# Reading mutations in a minibinder against an EscG/YscG/SsaH co-chaperone

The target is an EscG/YscG/SsaH family type III secretion system needle protein co-chaperone from Enterobacteriaceae.

Target sequence: MKSDISASKIIIWAGVAAANHKLPQYALNILPALPQLLTNEEDIAHIEFIILYGLNRKDEAMEKIAPFIEFETSKFLLNLAHRSTQ

Starting binder sequence: SLSREEKIKIKTEEFFEILKDELKKIGVELDEEKEKYLYKMARKIVESLFSGVPVKAKELKELAKKILGDEPFTKSELAFFIISLAKDIALQ

The predicted pose of the binder on its target:
Amino acid sequence: MKSDISASKIIIWAGVAAANHKLPQYALNILPALPQLLTNEEDIAHIEFIILYGLNRKDEAMEKIAPFIEFETSKFLLNLAHRSTQ
Amino acid sequence: SLSREEKIKIKTEEFFEILKDELKKIGVELDEEKEKYLYKMARKIVESLFSGVPVKAKELKELAKKILGDEPFTKSELAFFIISLAKDIALQ
Repeated sequence: MKSDISASKIIIWAGVAAANHKLPQYALNILPALPQLLTNEEDIAHIEFIILYGLNRKDEAMEKIAPFIEFETSKFLLNLAHRSTQ
Repeated sequence: SLSREEKIKIKTEEFFEILKDELKKIGVELDEEKEKYLYKMARKIVESLFSGVPVKAKELKELAKKILGDEPFTKSELAFFIISLAKDIALQ
């Protein structure tokens, strides 16, 4: 099954860029748009995780990914997060 | 004193430059027309911050199509994209 993250790629990427540059207000403004741009709940959760974690909102990030913990991508993201925190 | 419009312009230009720099890092160069759409997208996001009204996702999507097109990812391309984003945030 193909993802529907084509045109939305730049919007998602804008949210991540905002988080990388410590612009939480911009990133948080983009987050609510994700469920309206995407249909796959796993993909939404992974992207929300990345953005929230980059904003140092780790508890919220964990809440988003928890239902999808069994997916390979989720395990990979958690691995990266654990190495980042030590 | 700066008007609301002037504040929006300043924030929009700041965010626009950040977005251009990040696209350049991944090898994406935009022609002048596509840059104008990227600027519009940045402005919509900034305007939303000042008004408190959420940005309309459909409006953002239409602007995004004009910037990068509408080709869908395969599942493996999406996973790679997500992993690349995570490395920029979670790793030093």

Each mutation's effect is inferred from a model of the interface, so structures and outcomes alike are computed, not measured.

## Ala64 to Ile

What happens if Ala64, in the binder's third helix, grows into isoleucine?

Prediction: The mutation is predicted to be severely damaging. Alanine sits against the target's Ala7 and Ile11, whereas the isoleucine variant cannot be placed reliably on the target at all. The helices probably approach too closely here to admit a branched side chain.

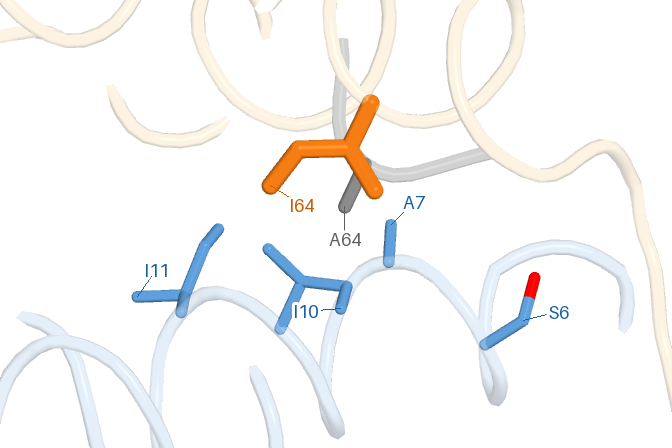
Ala64 to Ile, with the old side chain gray, the new one orange, and target residues Ser6, Ala7, Ile10 and Ile11 blue. The close-ups each come from a single predicted structure, whose polar contacts are dashed; the text follows the consensus of the predictions, so the two can differ.

## Pro72 to Tyr

How does the binder fare with tyrosine replacing its loop residue Pro72?

Prediction: This variant underperforms the starting design in silico. Proline grazes the target's Lys2, Ser3 and Ser6, while tyrosine brushes only Ser6. Farther away, binder Ile89 loses contact with target Gly54. Proline's rigid ring may help shape the loop.

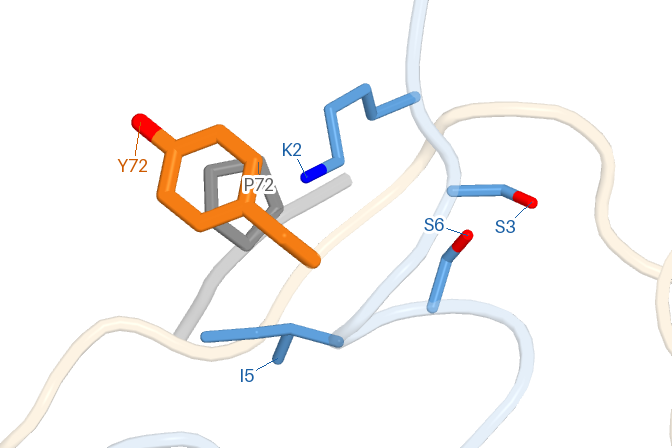
Pro72 to Tyr, with target Lys2, Ser3, Ile5 and Ser6.

## Ile67 to Ser

Suppose Ile67, in the binder's third helix, becomes a small, polar serine. What follows?

Prediction: The change is expected to reduce affinity. A faint contact with target Ile10 disappears, and binder Leu19 comes off target Trp13. Isoleucine may support the surrounding packing despite touching little of the target itself.

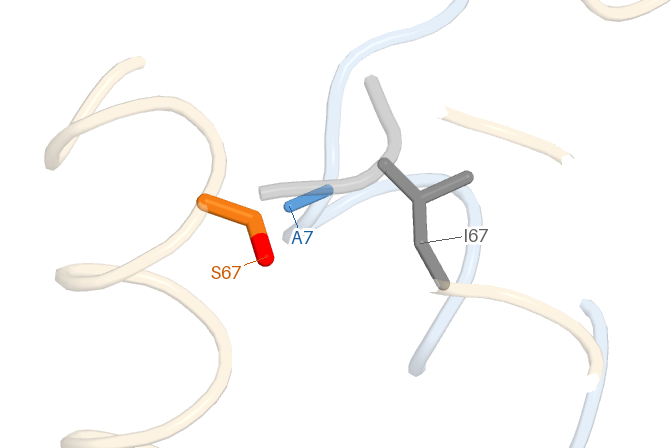
Ile67 to Ser, with target Ala7 and the old binder overlaid on the new pose.

## Leu49 to Val

What does shortening Leu49 to valine do in the binder's second helix?

Prediction: The variant comes out ahead in the prediction and becomes the incumbent. Valine keeps leucine's contacts with target Gln25 and Tyr26 but gives up Asn29. Binder Ile45 gains packing against target Tyr26 and loses a backbone hydrogen bond to Asn29, while binder Ile82 leaves target Ile50. The shorter side chain may let the helix settle better around Tyr26.

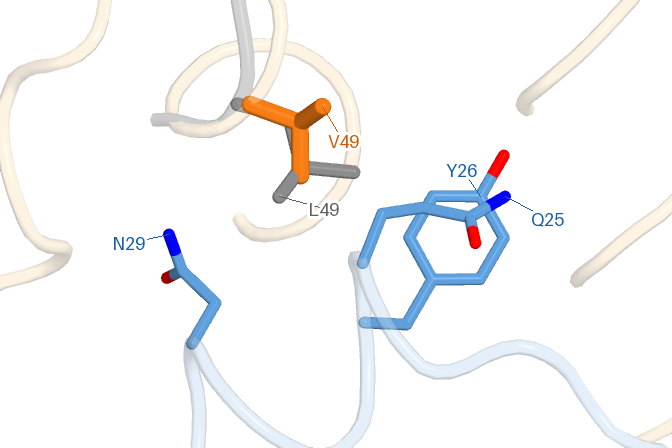
Leu49 to Val, with target Gln25, Tyr26 and Asn29.

## Phe81 to Lys

With Val49 carried forward, what if Phe81 in the binder's fourth helix becomes lysine?

Prediction: It is predicted to be very harmful. The ring lies against target Lys9 and Ile12, but lysine finds no lasting partner. Losing a broad hydrophobic surface and bringing positive charge near Lys9 probably outweigh a new contact between binder Leu38 and target Ile10.

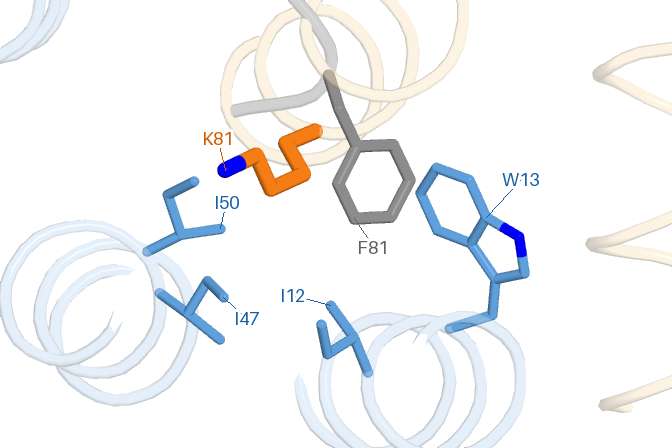
Phe81 to Lys, with target Ile12, Trp13, Ile47 and Ile50 and the old binder overlaid on the new pose.

## Leu19 to Tyr

How does tyrosine compare with Leu19 in the binder's first helix?

Prediction: Tyrosine is expected to enhance affinity, and it joins Val49 in the incumbent. Leucine touches target Trp13 and Ala14, whereas tyrosine rests on Ile10 and Ala14 and hydrogen bonds to the Ile10 backbone. Binder Phe15 and Pro54 also gain packing, although binder Lys75 loses its salt bridge to target Asp43. This site seems to suit a nonpolar ring tipped with a hydrogen bond donor.

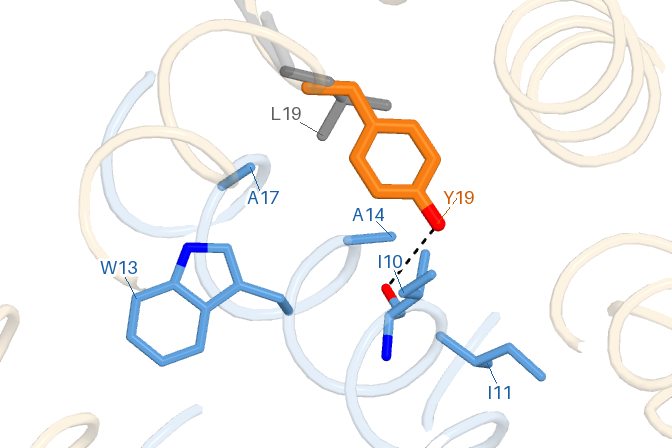
Leu19 to Tyr, with target Ile10, Ile11, Trp13, Ala14 and Ala17.

## Ile18 to Lys

Next door, what comes of turning binder Ile18 into lysine?

Prediction: The variant falls far behind in the prediction. Isoleucine covers target Ala17 and His21, while lysine retains only His21. A charged, flexible chain is probably a poor cover for the small nonpolar patch at Ala17.

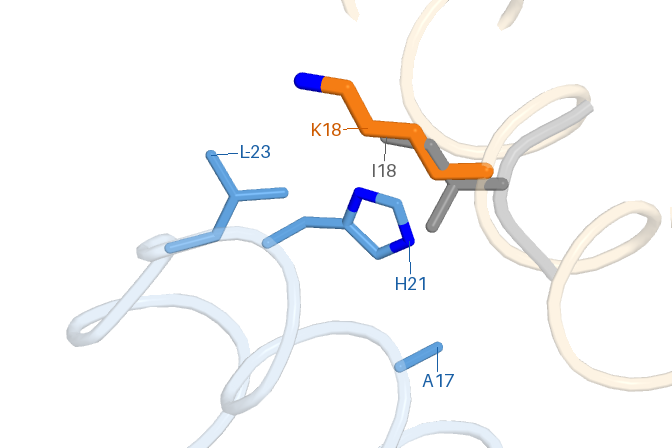
Ile18 to Lys, with target Ala17, His21 and Leu23.

## Ile89 to Leu

Does it matter if Ile89, in the binder's fourth helix, becomes its isomer leucine?

Prediction: The swap is predicted to be harmless, with no gain, so the incumbent stays. Leucine keeps target Val16 and Ile50 and also reaches Ala19, Asn20 and Gly54. Touching more of the target does not necessarily raise predicted affinity.

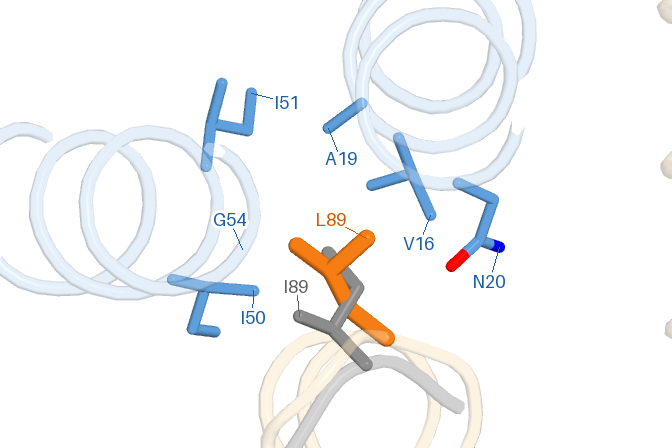
Ile89 to Leu, with target Val16, Ala19, Asn20, Ile50 and Gly54.

## Phe73 to Val

What if the binder's loop residue Phe73 shrinks to valine?

Prediction: Valine performs about as well as the incumbent in silico and is not carried forward. It keeps target Ile5 and trades Lys9 for Ser6, which suggests that an aromatic ring is dispensable here.

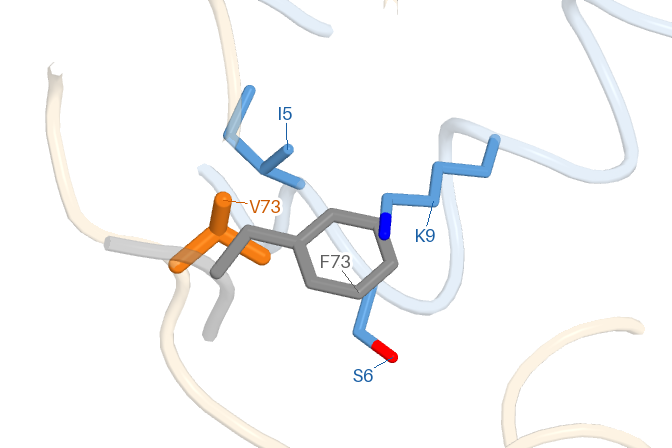
Phe73 to Val, with target Ile5, Ser6 and Lys9.

## Ile18 to Ser

Back in the first helix, how does serine fare in place of binder Ile18?

Prediction: Serine is predicted to be harmful. It touches and hydrogen bonds to target His21 but, like lysine, loses Ala17. Both polar replacements trail isoleucine, suggesting that nonpolar coverage is worth more here than a hydrogen bond.

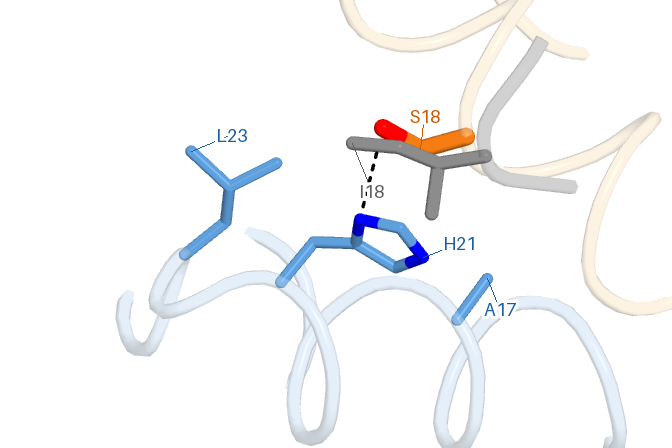
Ile18 to Ser, with target Ala17, His21 and Leu23.

## Lys25 to His

What is the effect of changing Lys25, in the binder's first helix, to histidine?

Prediction: Affinity is expected to stay about the same, and lysine is kept. Neither side chain holds a consistent target contact. Elsewhere, binder Glu22 loses its hydrogen bond to target His21, and target Trp13 loses binder Leu23 but gains Asp88, with no evident net effect.

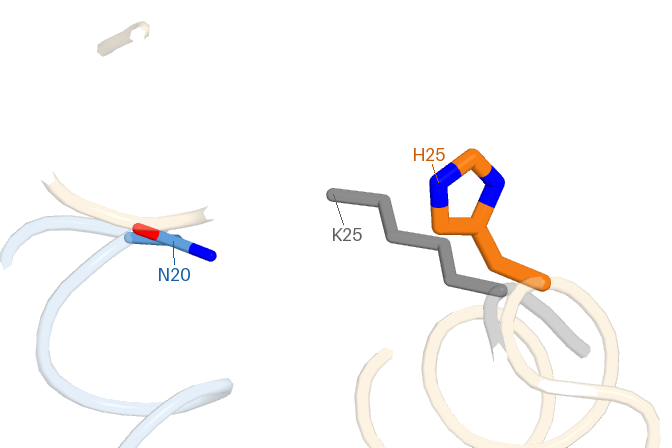
Lys25 to His, with target Asn20.

## Ile89 to Thr

And if binder Ile89 becomes the smaller, more polar threonine?

Prediction: The mutation is predicted to be tolerated, without displacing the incumbent. Threonine holds target Ile50 but lets go of Val16. With leucine also neutral, this position near the helix end appears permissive.

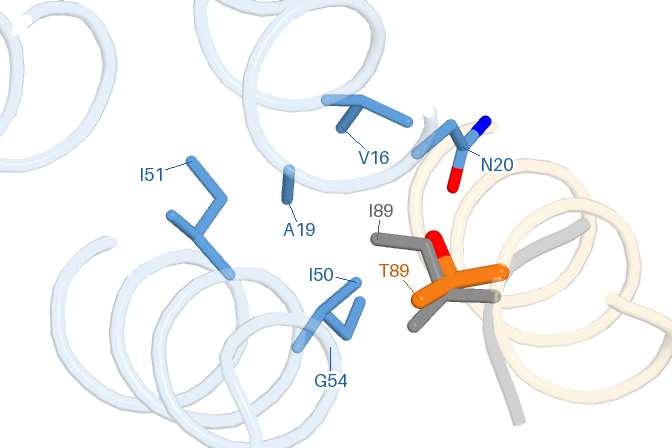
Ile89 to Thr, with target Val16, Ala19, Asn20, Ile50 and Gly54.

## Phe73 to Tyr

What does adding a hydroxyl do, turning binder Phe73 into tyrosine?

Prediction: The variant comes out level in the prediction, and phenylalanine stays. Tyrosine preserves the contacts with target Ile5 and Lys9 and adds Ser6. All three side chains tried here reach Ile5, which may be all this position needs.

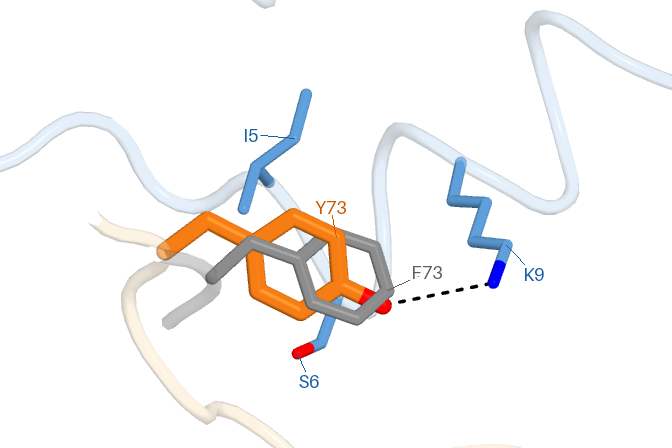
Phe73 to Tyr, with target Ile5, Ser6 and Lys9.

## Asp70 to Leu

How does the design respond when Asp70, in the same binder loop, becomes leucine?

Prediction: It underperforms badly in silico. Aspartate only skims target Ser6, and leucine makes no stable contact, so the contacts do not explain so large a drop. Aspartate often stabilizes turns, and it may do so here.

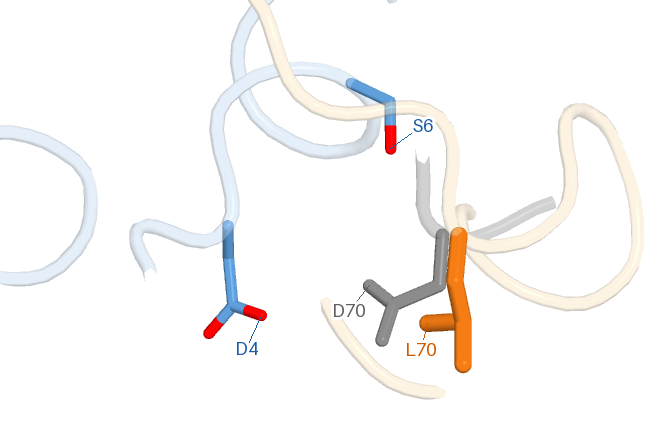
Asp70 to Leu, with target Asp4 and Ser6.

## Leu78 to Asp

What about replacing Leu78, in the binder's fourth helix, with a charged aspartate?

Prediction: This is predicted to be harmless, though it brings no advantage and is not kept. Leucine contacts target Ile5 and Asp43. Aspartate retains Ile5 but sets its negative charge near Asp43. Solvent may soften that repulsion, or new packing by binder Lys61 and Leu68 may offset it.

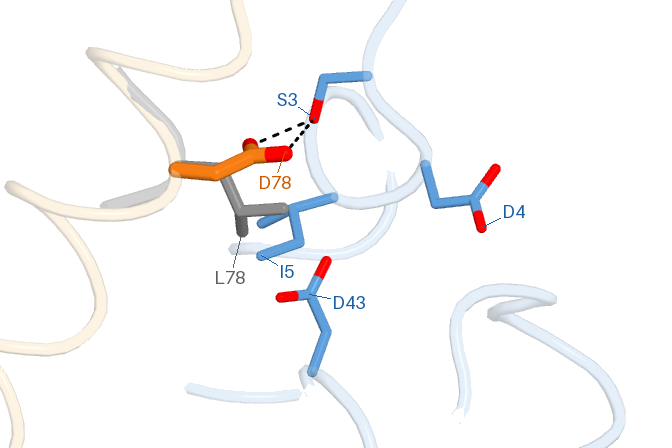
Leu78 to Asp, with target Ser3, Asp4, Ile5 and Asp43.

## Met41 to Ile

What happens when Met41, in the binder's second helix, becomes isoleucine?

Prediction: The mutation is predicted to be advantageous and enters the incumbent. Methionine rests against target Ile10, which isoleucine hardly reaches. However, binder Glu22 and Lys25 now lie against target Trp13, and binder Lys61 hydrogen bonds to the backbone of target Gln36. The benefit is probably indirect, with a compact side chain letting neighboring helices seat better.

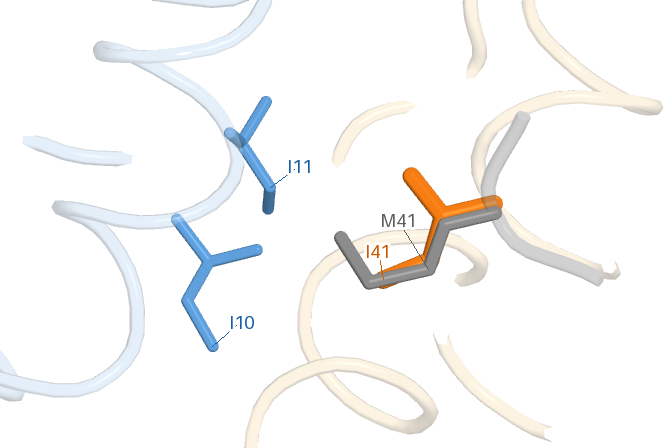
Met41 to Ile, with target Ile10 and Ile11.

## Leu23 to Gln

With Ile41 in place, how does glutamine compare with Leu23 in the binder's first helix?

Prediction: Glutamine is expected to reduce affinity. Leucine spans target Ile10 and Trp13, while glutamine keeps only Ile10. Binder Glu77 also loses its hydrogen bond to target Ser6 and its salt bridge to Lys9. A polar amide seems ill suited to this hydrophobic patch.

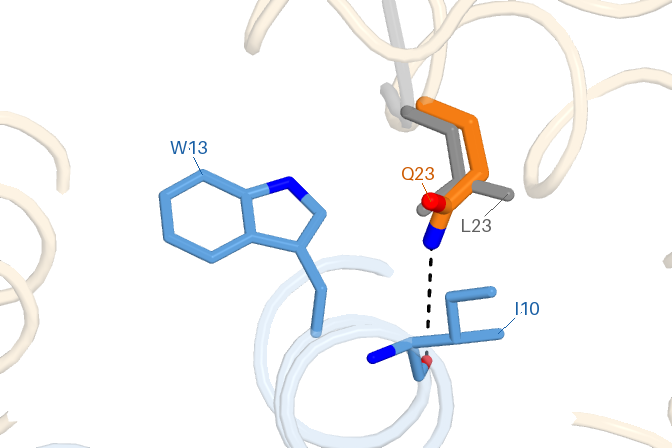
Leu23 to Gln, with target Ile10 and Trp13.

## Leu38 to Met

What follows if Leu38, in the binder's second helix, becomes methionine?

Prediction: The variant comes out behind in the prediction. A light touch on target Ile10 vanishes, and binder Glu22 and Lys25 come away from target Trp13, despite new contacts elsewhere. Leucine's branched shape may help position the first helix.

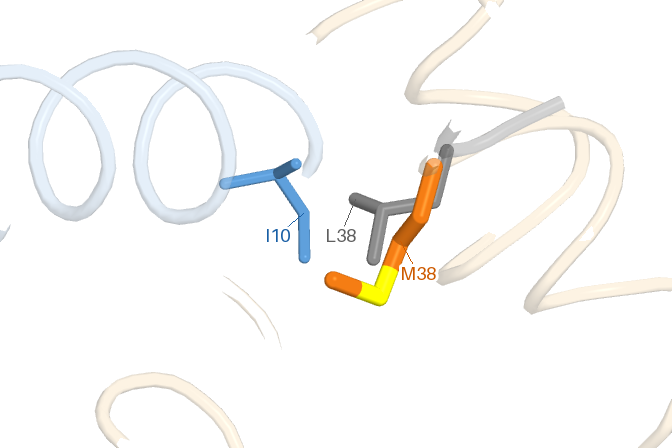
Leu38 to Met, with target Ile10.

## What this target wants from a binder

The best design combines Leu49 to Val, Leu19 to Tyr and Met41 to Ile. It far outperforms the starting design in silico, and its interface is modelled with confidence.

Final binder sequence: SLSREEKIKIKTEEFFEIYKDELKKIGVELDEEKEKYLYKIARKIVESVFSGVPVKAKELKELAKKILGDEPFTKSELAFFIISLAKDIALQ

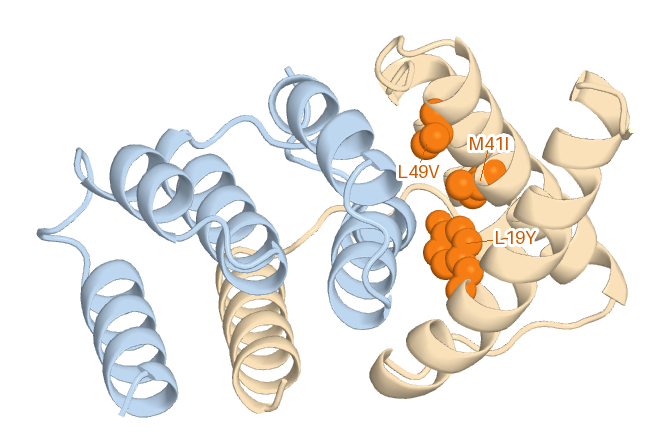
The final complex, with the target pale blue, the binder pale orange and the side chains that differ from the start as orange spheres.

The predictions favor close, largely nonpolar coverage of the target helix that runs from Ser6 to His21. On the binder, that means a small Ala64 against target Ala7 and Ile11, a large hydrophobic Phe81 against Lys9, Ile12 and Trp13, and aliphatic side chains at positions 18 and 23. Binder Tyr19 adds a hydrogen bond to the target backbone. In the binder's second helix, the compact, branched Ile41 and Val49 are preferred, although each touches less of the target than the residue it replaces.

Binder positions 25, 73, 78 and 89 accept the substitutions tried. The predictions disfavor bulk at position 64 and polar or charged replacements at 18, 23 and 81. They also favor keeping binder Leu38, Ile67, Asp70 and Pro72, which have little direct contact with the target but may hold the binding surface in shape.